Researcher: The surface this minibinder covers is largely helical, a hydrophobic stretch bordered by charged side chains and polar loops. It belongs to a bacterial type I restriction modification DNA specificity domain-containing protein.

The target is: MKKIDITEWKEFEIKELFTINPTKYHRLTNKDLMQDDGENPVIVNSSFNNGIGGYTNYELTEKGNVITFSDTTTSDSIFYQPNDFVGYSHVQVVKPISNIEKWNRYSLLFFTAIFKKKASLMNYDYVNKFTRADALKLKVKLPIDINGELNWEYMESFIKRLETRERERVQAILQAI

The starting binder, 75 residues long, is: VPFADLSPAEQVERQAEADENFREFVRRVRKNLLQIFFARHLKKPEAALERLAAGGGLSPELQRIVEELLELYRS

Co-folded model of the target and the binder:
């Protein structure tokens, strides 16, 4: 795997690339919302299980191919969401402003890892909350091409190689369960 | 200060930091991929991995893979 050399990368503010808004959600108590037989994942203020805190049969409220985080917990709540989901109070959704087709599973997963790292350095917690305003002001370095534009091919190829390796191992595990 | 102008000791330290940052980035990507893959198929992935690791019925190769993924999932 090629080492990351951030000296050839450009700095961006999050607000240049993404909007951040509260997720849409059903305004129900957890008792009424969460259902053992639910099929639709609910993304909550959790650092575990890709943010999934439970399931519901209430309607999906958010489209996938976005990033979520909780403004009431640590940077460990930052996750890429591949599939449609049900939002939750205090869960924010991060969406690209432009280059919509270029911000896909692979480039967003690359960005998610960069975003998690930057947020972790700011020591957010329940008291020092990770608000939308704080997230939008963060600066991250991303790879650029010779024209100074985002290097989509680099980000995507990096993630694709990792995904291929991990998918085979996970599939072996799933067959044994 | 440019990398070429650092002392040899400073160059070693800078390279070690870059190597650690690279491993950390890869670990974050792998963990997120793992969480996404298991969330698609399992409602309680960590518990399932724990039961599988403890069960004793896996080939040695599969046992090692389960333990590696469980460690990564928890990291």
């Amino acid at each position: 795997m090629k080492k990351i050399d951030i000296t050839e990368w450009k700095e961006f503010e999050i607000k240049e690339l993404f909007t951040i808004n509260p997720t849409k959600y059903h305004r129900l108590t957890n008792k009424d919302l969460m259902q053992d037989d639910g099929e639709n994942p609910v993304i909550v203020n959790s650092s575990f299980n890709n943010g999934i805190g439970g399931y519901t049969n209430y309607e999906l409220t958010e489209k996938g191919n976005v990033i979520t985080f909780s403004d009431t917990t640590t940077s460990d709540s930052i996750f890429y969401q591949p599939n449609d989901f049900v939002g939750y109070s205090h869960v924010q959704v991060v969406k690209p402003i432009s280059n919509i087709e270029k911000w896909n599973r692979y480039s967003l997963l690359f960005f998610t890892a960069i975003f998690k790292k930057k947020a972790s350095l700011m020591n957010y917690d329940y008291v020092n909350k990770f608000t939308r305003a704080d997230a939008l002001k963060l600066k991250v370095k991303l790879p650029i091409d010779i024209n100074g534009e985002l290097n989509w091919e680099y980000m995507e190829s990096f993630i694709k190689r990792l995904e291929t390796r991990e998918r085979e191992r996970v599939q072996a595990i799933l067959q044994a369960i | 200060v440019p990398f070429a102008d650092l002392s040899p000791a400073e160059q070693v330290e800078r390279q070690a930091e870059a190597d650690e940052n690279f491993r950390e980035f890869v670990r974050r990507v792998r963990k997120n991929l793992l969480q996404i893959f298991f969330a698609r198929h399992l409602k309680k992935p960590e518990a399932a991995l724990e039961r599988l690791a403890a069960g004793g019925g896996l080939s040695p190769e599969l046992q090692r893979i389960v333990e590696e993924l469980l460690e990564l999932y928890r990291s």

Modeller: All structures and outcomes here are computed, and none rests on a measurement. Each trial is compared with the parent sequence, the best design so far.

Researcher: In the binder's first helix, Phe25 rests against target Ile4, Phe110, Ala113, Ile114 and Phe158, while Arg40 sits near target Arg105. Are F25D and R40K worth making together?

Modeller: Probably not; binding is predicted to fall sharply. The binder cannot be placed reliably, so its new contacts are unknown. Burying aspartate's charge among hydrophobic residues is the likely problem, though the two changes aren't separated.

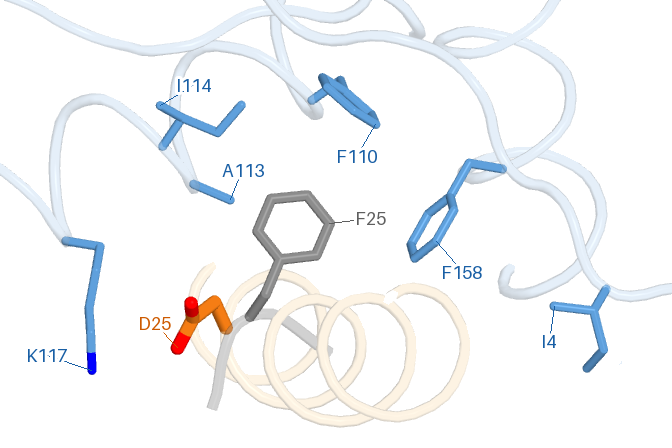
F25D is shown with the old side chain gray, the new one orange, and target residues including Phe110, Ile114 and Phe158 blue. In every panel, a dashed line is a polar contact in that particular model; the discussion ignores those that don't recur across predictions.

Researcher: Binder Phe22 contacts target Met1, Lys3, Ile4 and Phe158. Would F22W make a stronger or weaker binder?

Modeller: Neither; predicted binding is comparable. Tryptophan keeps all those partners except Met1, so the larger ring seems to add little. The parent sequence keeps Phe22.

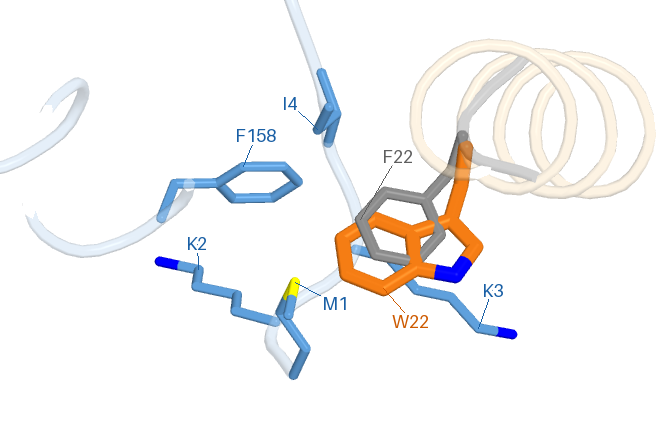
F22W beside target Met1, Lys3, Ile4 and Phe158.

Researcher: Lys43, in a binder loop, hydrogen-bonds to the target backbone at Asp36 and Gly38 and leans on target Tyr55. Is K43R better, worse or a tie?

Modeller: Better, as predicted binding goes, so K43R enters the parent sequence. Arginine keeps the Gly38 and Tyr55 contacts but loses the Asp36 bond, which leaves the gain unexplained.

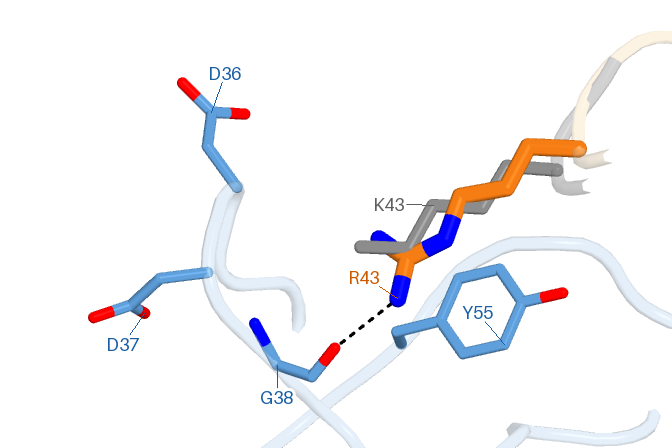
K43R beside target Asp36, Gly38 and Tyr55.

Researcher: In the binder's third helix, Leu62 touches target Ala172, and Glu68 forms a salt bridge with target Arg169. What affinity change is expected from L62Y with E68Y?

Modeller: A predicted decrease. Binder Tyr62 still meets Ala172, but Tyr68 only grazes target Glu166 and Arg169. Losing the salt bridge may be the cost, although either change could contribute.

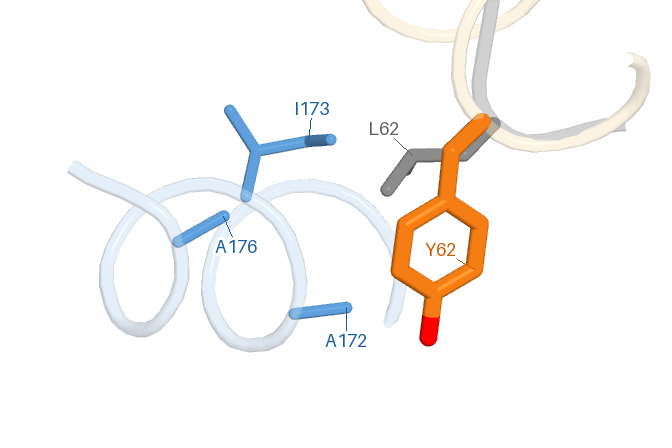
L62Y beside target Ala172, Ile173 and Ala176.

Researcher: Gln35, in the binder's first helix, lies against target Asn50 and Phe79. Which binds more strongly, Q35K or the parent sequence?

Modeller: The parent sequence is predicted to. Lysine merely brushes target Ser47, Asn50 and Phe79, suggesting that a long, charged side chain settles here less well than a neutral amide.

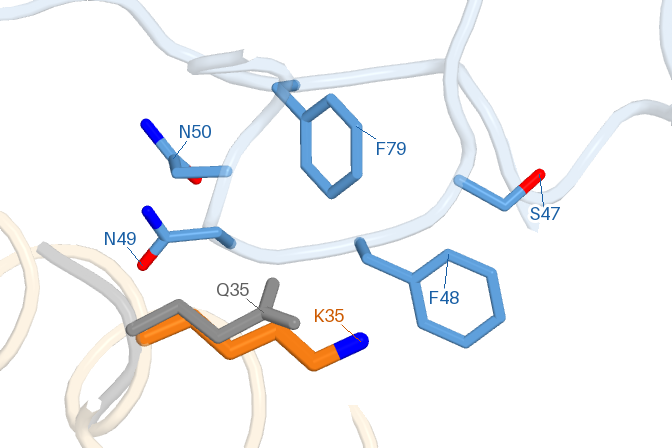
Q35K beside target Ser47, Asn50 and Phe79.

Researcher: Binder Arg30 makes a salt bridge with target Glu166 but sits close to target Arg169. Is R30E worth it?

Modeller: Probably not; binding is predicted to fall. The glutamate pairs with target Arg165, yet remains against Glu166. Turning that attraction into repulsion probably outweighs the new bridge.

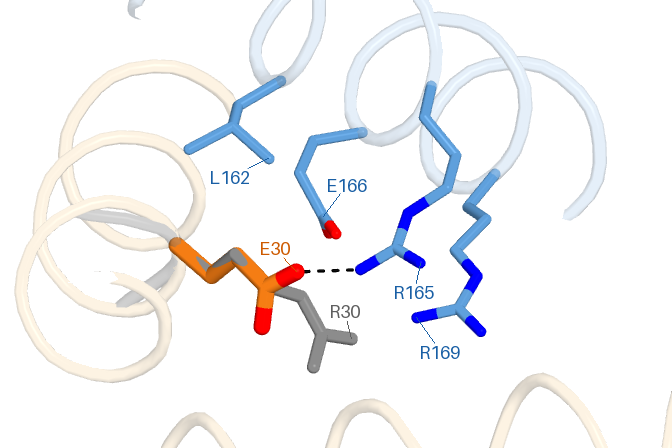
R30E beside target Arg165, Glu166 and Arg169.

Researcher: Binder Gln35 contacts target Asn50 and Phe79, and binder loop residue Leu42 contacts target Leu174 and Ile177. With Q35Y and L42Y, is binding stronger or weaker?

Modeller: Weaker, in the prediction. Tyr42 keeps leucine's partners, while Tyr35 trades target Phe79 for Asn49, which binder Pro45 stops touching. The added bulk may disturb the fit, but neither change is isolated.

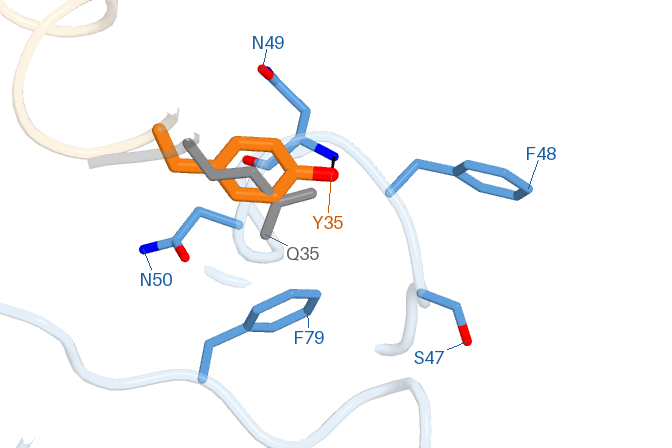
Q35Y beside target Asn49, Asn50 and Phe79.

Researcher: Val29, in the binder's first helix, nestles against target Ile159 and Leu162. Would you tag V29M better, worse or a tie?

Modeller: Worse for predicted binding. Methionine also reaches target Phe110 and Ala113, but neighbouring contacts disappear, including binder Glu24's salt bridge to target Lys117. The longer side chain may nudge the helix out of place.

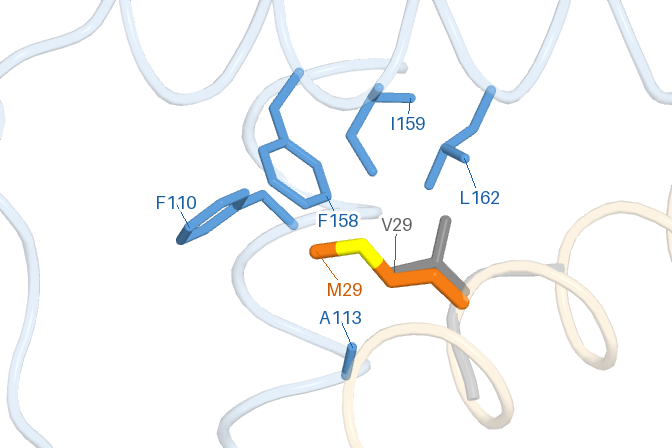
V29M among target Phe110, Ala113, Ile159 and Leu162.

Researcher: What should Q35F alone do to affinity, given glutamine's contacts with target Asn50 and Phe79?

Modeller: A decrease is expected. Phenylalanine keeps both and adds target Asn49, so the contacts alone don't explain it. A large nonpolar ring may be a poor match for these asparagines.

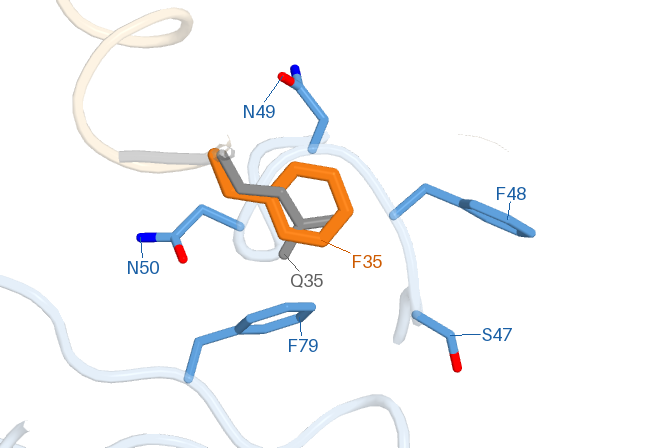
Q35F beside target Asn49, Asn50 and Phe79.

Researcher: Pro45, in the binder's second helix, touches target Asn49. How does P45L rank against the parent sequence?

Modeller: The parent sequence is predicted to bind far more strongly. Leucine finds no lasting target contact, and binder Gln35 and Ile36 lose target Phe79 and Tyr80, respectively. Proline's rigid backbone plausibly holds the adjoining loop in shape.

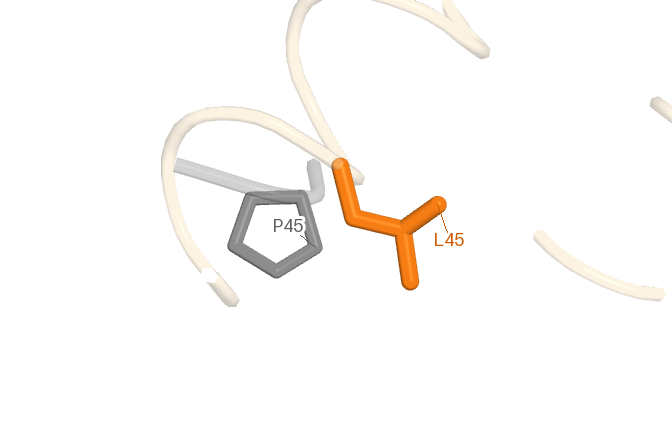
P45L, with the old binder laid onto the new pose.

Researcher: Nearby, binder Ala48 only just reaches target Ile177. Is A48I worthwhile?

Modeller: Not for binding; no real change is expected. Isoleucine sits more fully against Ile177, but binder Phe38 loses target Ile173 and Leu174, perhaps cancelling the benefit. Ala48 stays.

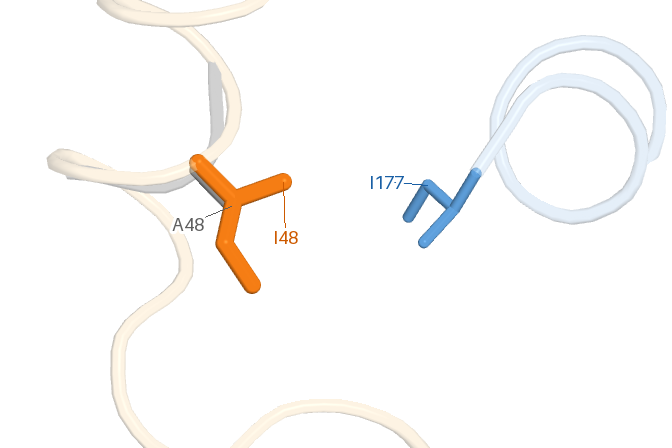
A48I beside target Ile177.

Researcher: Binder Ile36 meets target Tyr80 and Pro82, while binder Phe37 lies across target Glu163, Glu166, Arg167 and Val170. Would I36W with F37K be stronger or weaker?

Modeller: Weaker, as modelled. Trp36 contacts target Pro82 and Arg105. Lys37 forms a salt bridge with Glu163, but loses the ring's other partners and approaches the like-charged Arg105. That lost packing may matter, though the tryptophan could share the blame.

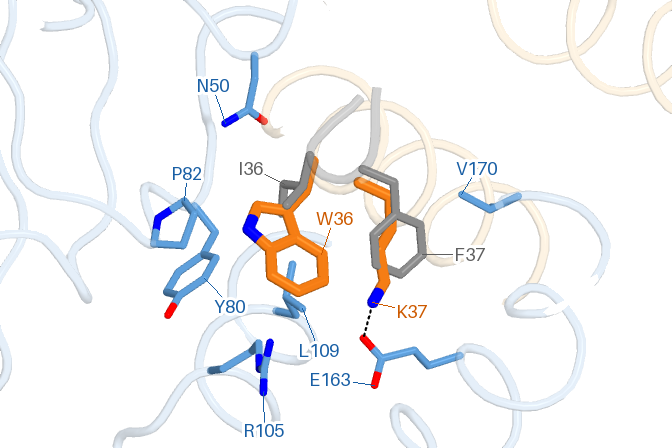
I36W and F37K among target Tyr80, Pro82, Arg105, Glu163 and Val170.

Researcher: Binder Ala18 has no stable target contact, and binder Phe25 sits against target Phe110, Ala113, Ile114 and Phe158. Is A18I with F25L better, worse or a tie?

Modeller: Better in predicted binding, and both join the parent sequence. Ile18 reaches target Asp5, which also gains a salt bridge from binder Arg14. Leu25 retains Phe110, Ile114 and Phe158. The pair may extend the interface while keeping the pocket hydrophobic, but neither earns the credit alone.

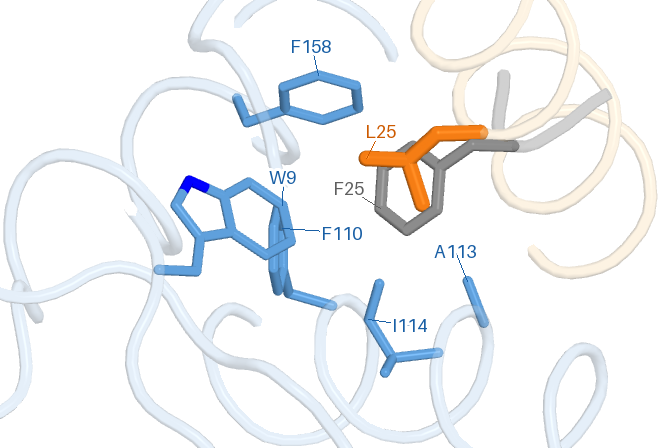
F25L among target Phe110, Ala113, Ile114 and Phe158.

Researcher: Binder Asn21 now touches target Ile6, and binder Glu68 still pairs with target Arg169. What is the expected effect of N21I with E68V on affinity?

Modeller: A predicted decrease. Ile21 stays against Ile6, while Val68 makes no consistent contact. This again suggests that the salt bridge matters, though again a second change clouds the answer.

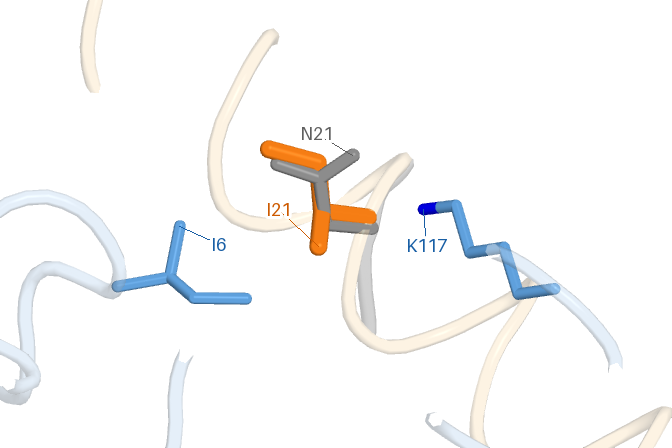
N21I beside target Ile6 and Lys117.

Researcher: Leu69, in the binder's third helix, rests on target Arg169 and Ile173. Which binds more strongly, L69E or the parent sequence?

Modeller: The variant appears stronger in the prediction and becomes the parent sequence. Glutamate keeps the Ile173 contact and forms a salt bridge with Arg169, which probably outweighs its closeness to target Glu166.

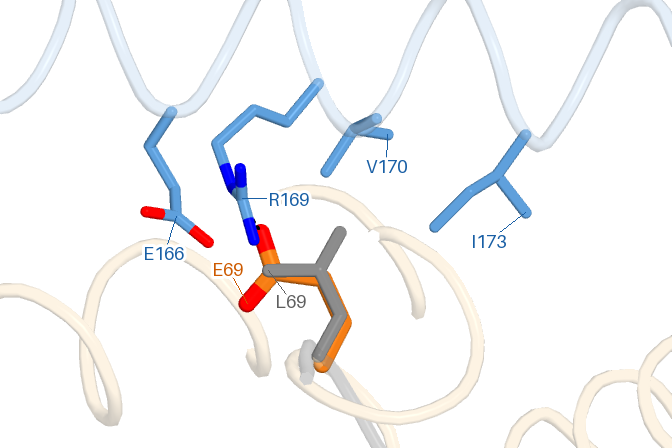
L69E beside target Glu166, Arg169 and Ile173.

Researcher: Binder Gln35 touches target Asn50 and Phe79 and hydrogen-bonds to the Asn50 backbone. Is Q35T worth making?

Modeller: Not for binding, which is predicted to stay about level, so Gln35 remains. Threonine keeps only the packing against Asn50. Set beside lysine and the aromatics, it suggests that modest size and neutral polarity matter more than that hydrogen bond.

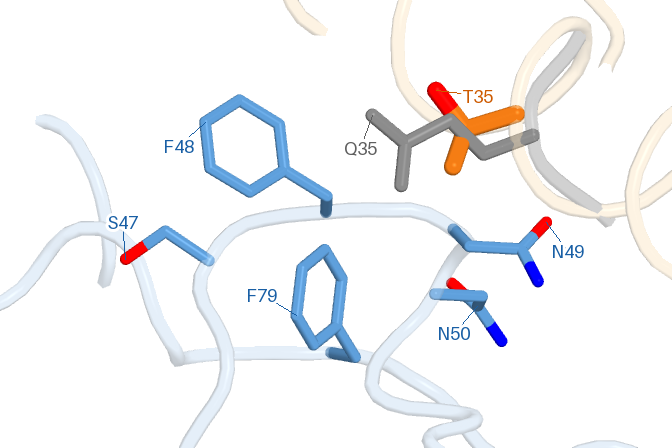
Q35T beside target Asn49, Asn50 and Phe79.

Researcher: Which design is best overall?

Modeller: The one carrying A18I, F25L, K43R and L69E. It is predicted to bind far better than the starting design, with a confidently modelled interface.

Its sequence is: VPFADLSPAEQVERQAEIDENFRELVRRVRKNLLQIFFARHLRKPEAALERLAAGGGLSPELQRIVEEELELYRS

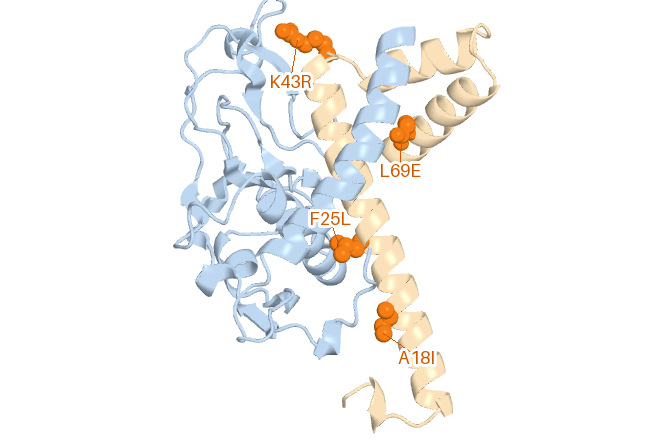
The whole final complex, with the target pale blue, the binder pale orange and the side chains that differ from the start as orange spheres.

Researcher: So what does this target want from a binder?

Modeller: The predictions favor a hydrophobic face along the first helix. Binder Phe22, Leu25, Val26, Val29 and Leu33 cover the patch around target Phe110, Phe158 and Leu162, and binder Phe37, Phe38 and Leu42 continue over target Val170, Ile173 and Leu174. Leu25 is favored in combination with Ile18.

Around that core, they favor binder Arg30 facing target Glu166, and binder Glu68 and Glu69 facing target Arg169. Against the target's loops, the binder does best with arginine at 43, proline at 45, and glutamine or threonine at 35.

They argue against methionine at binder position 29, glutamate at 30, lysine or an aromatic ring at 35, and especially leucine at 45. On the less certain evidence of paired changes, they also discourage removing Glu68 or putting a charge into the hydrophobic face at 25 or 37.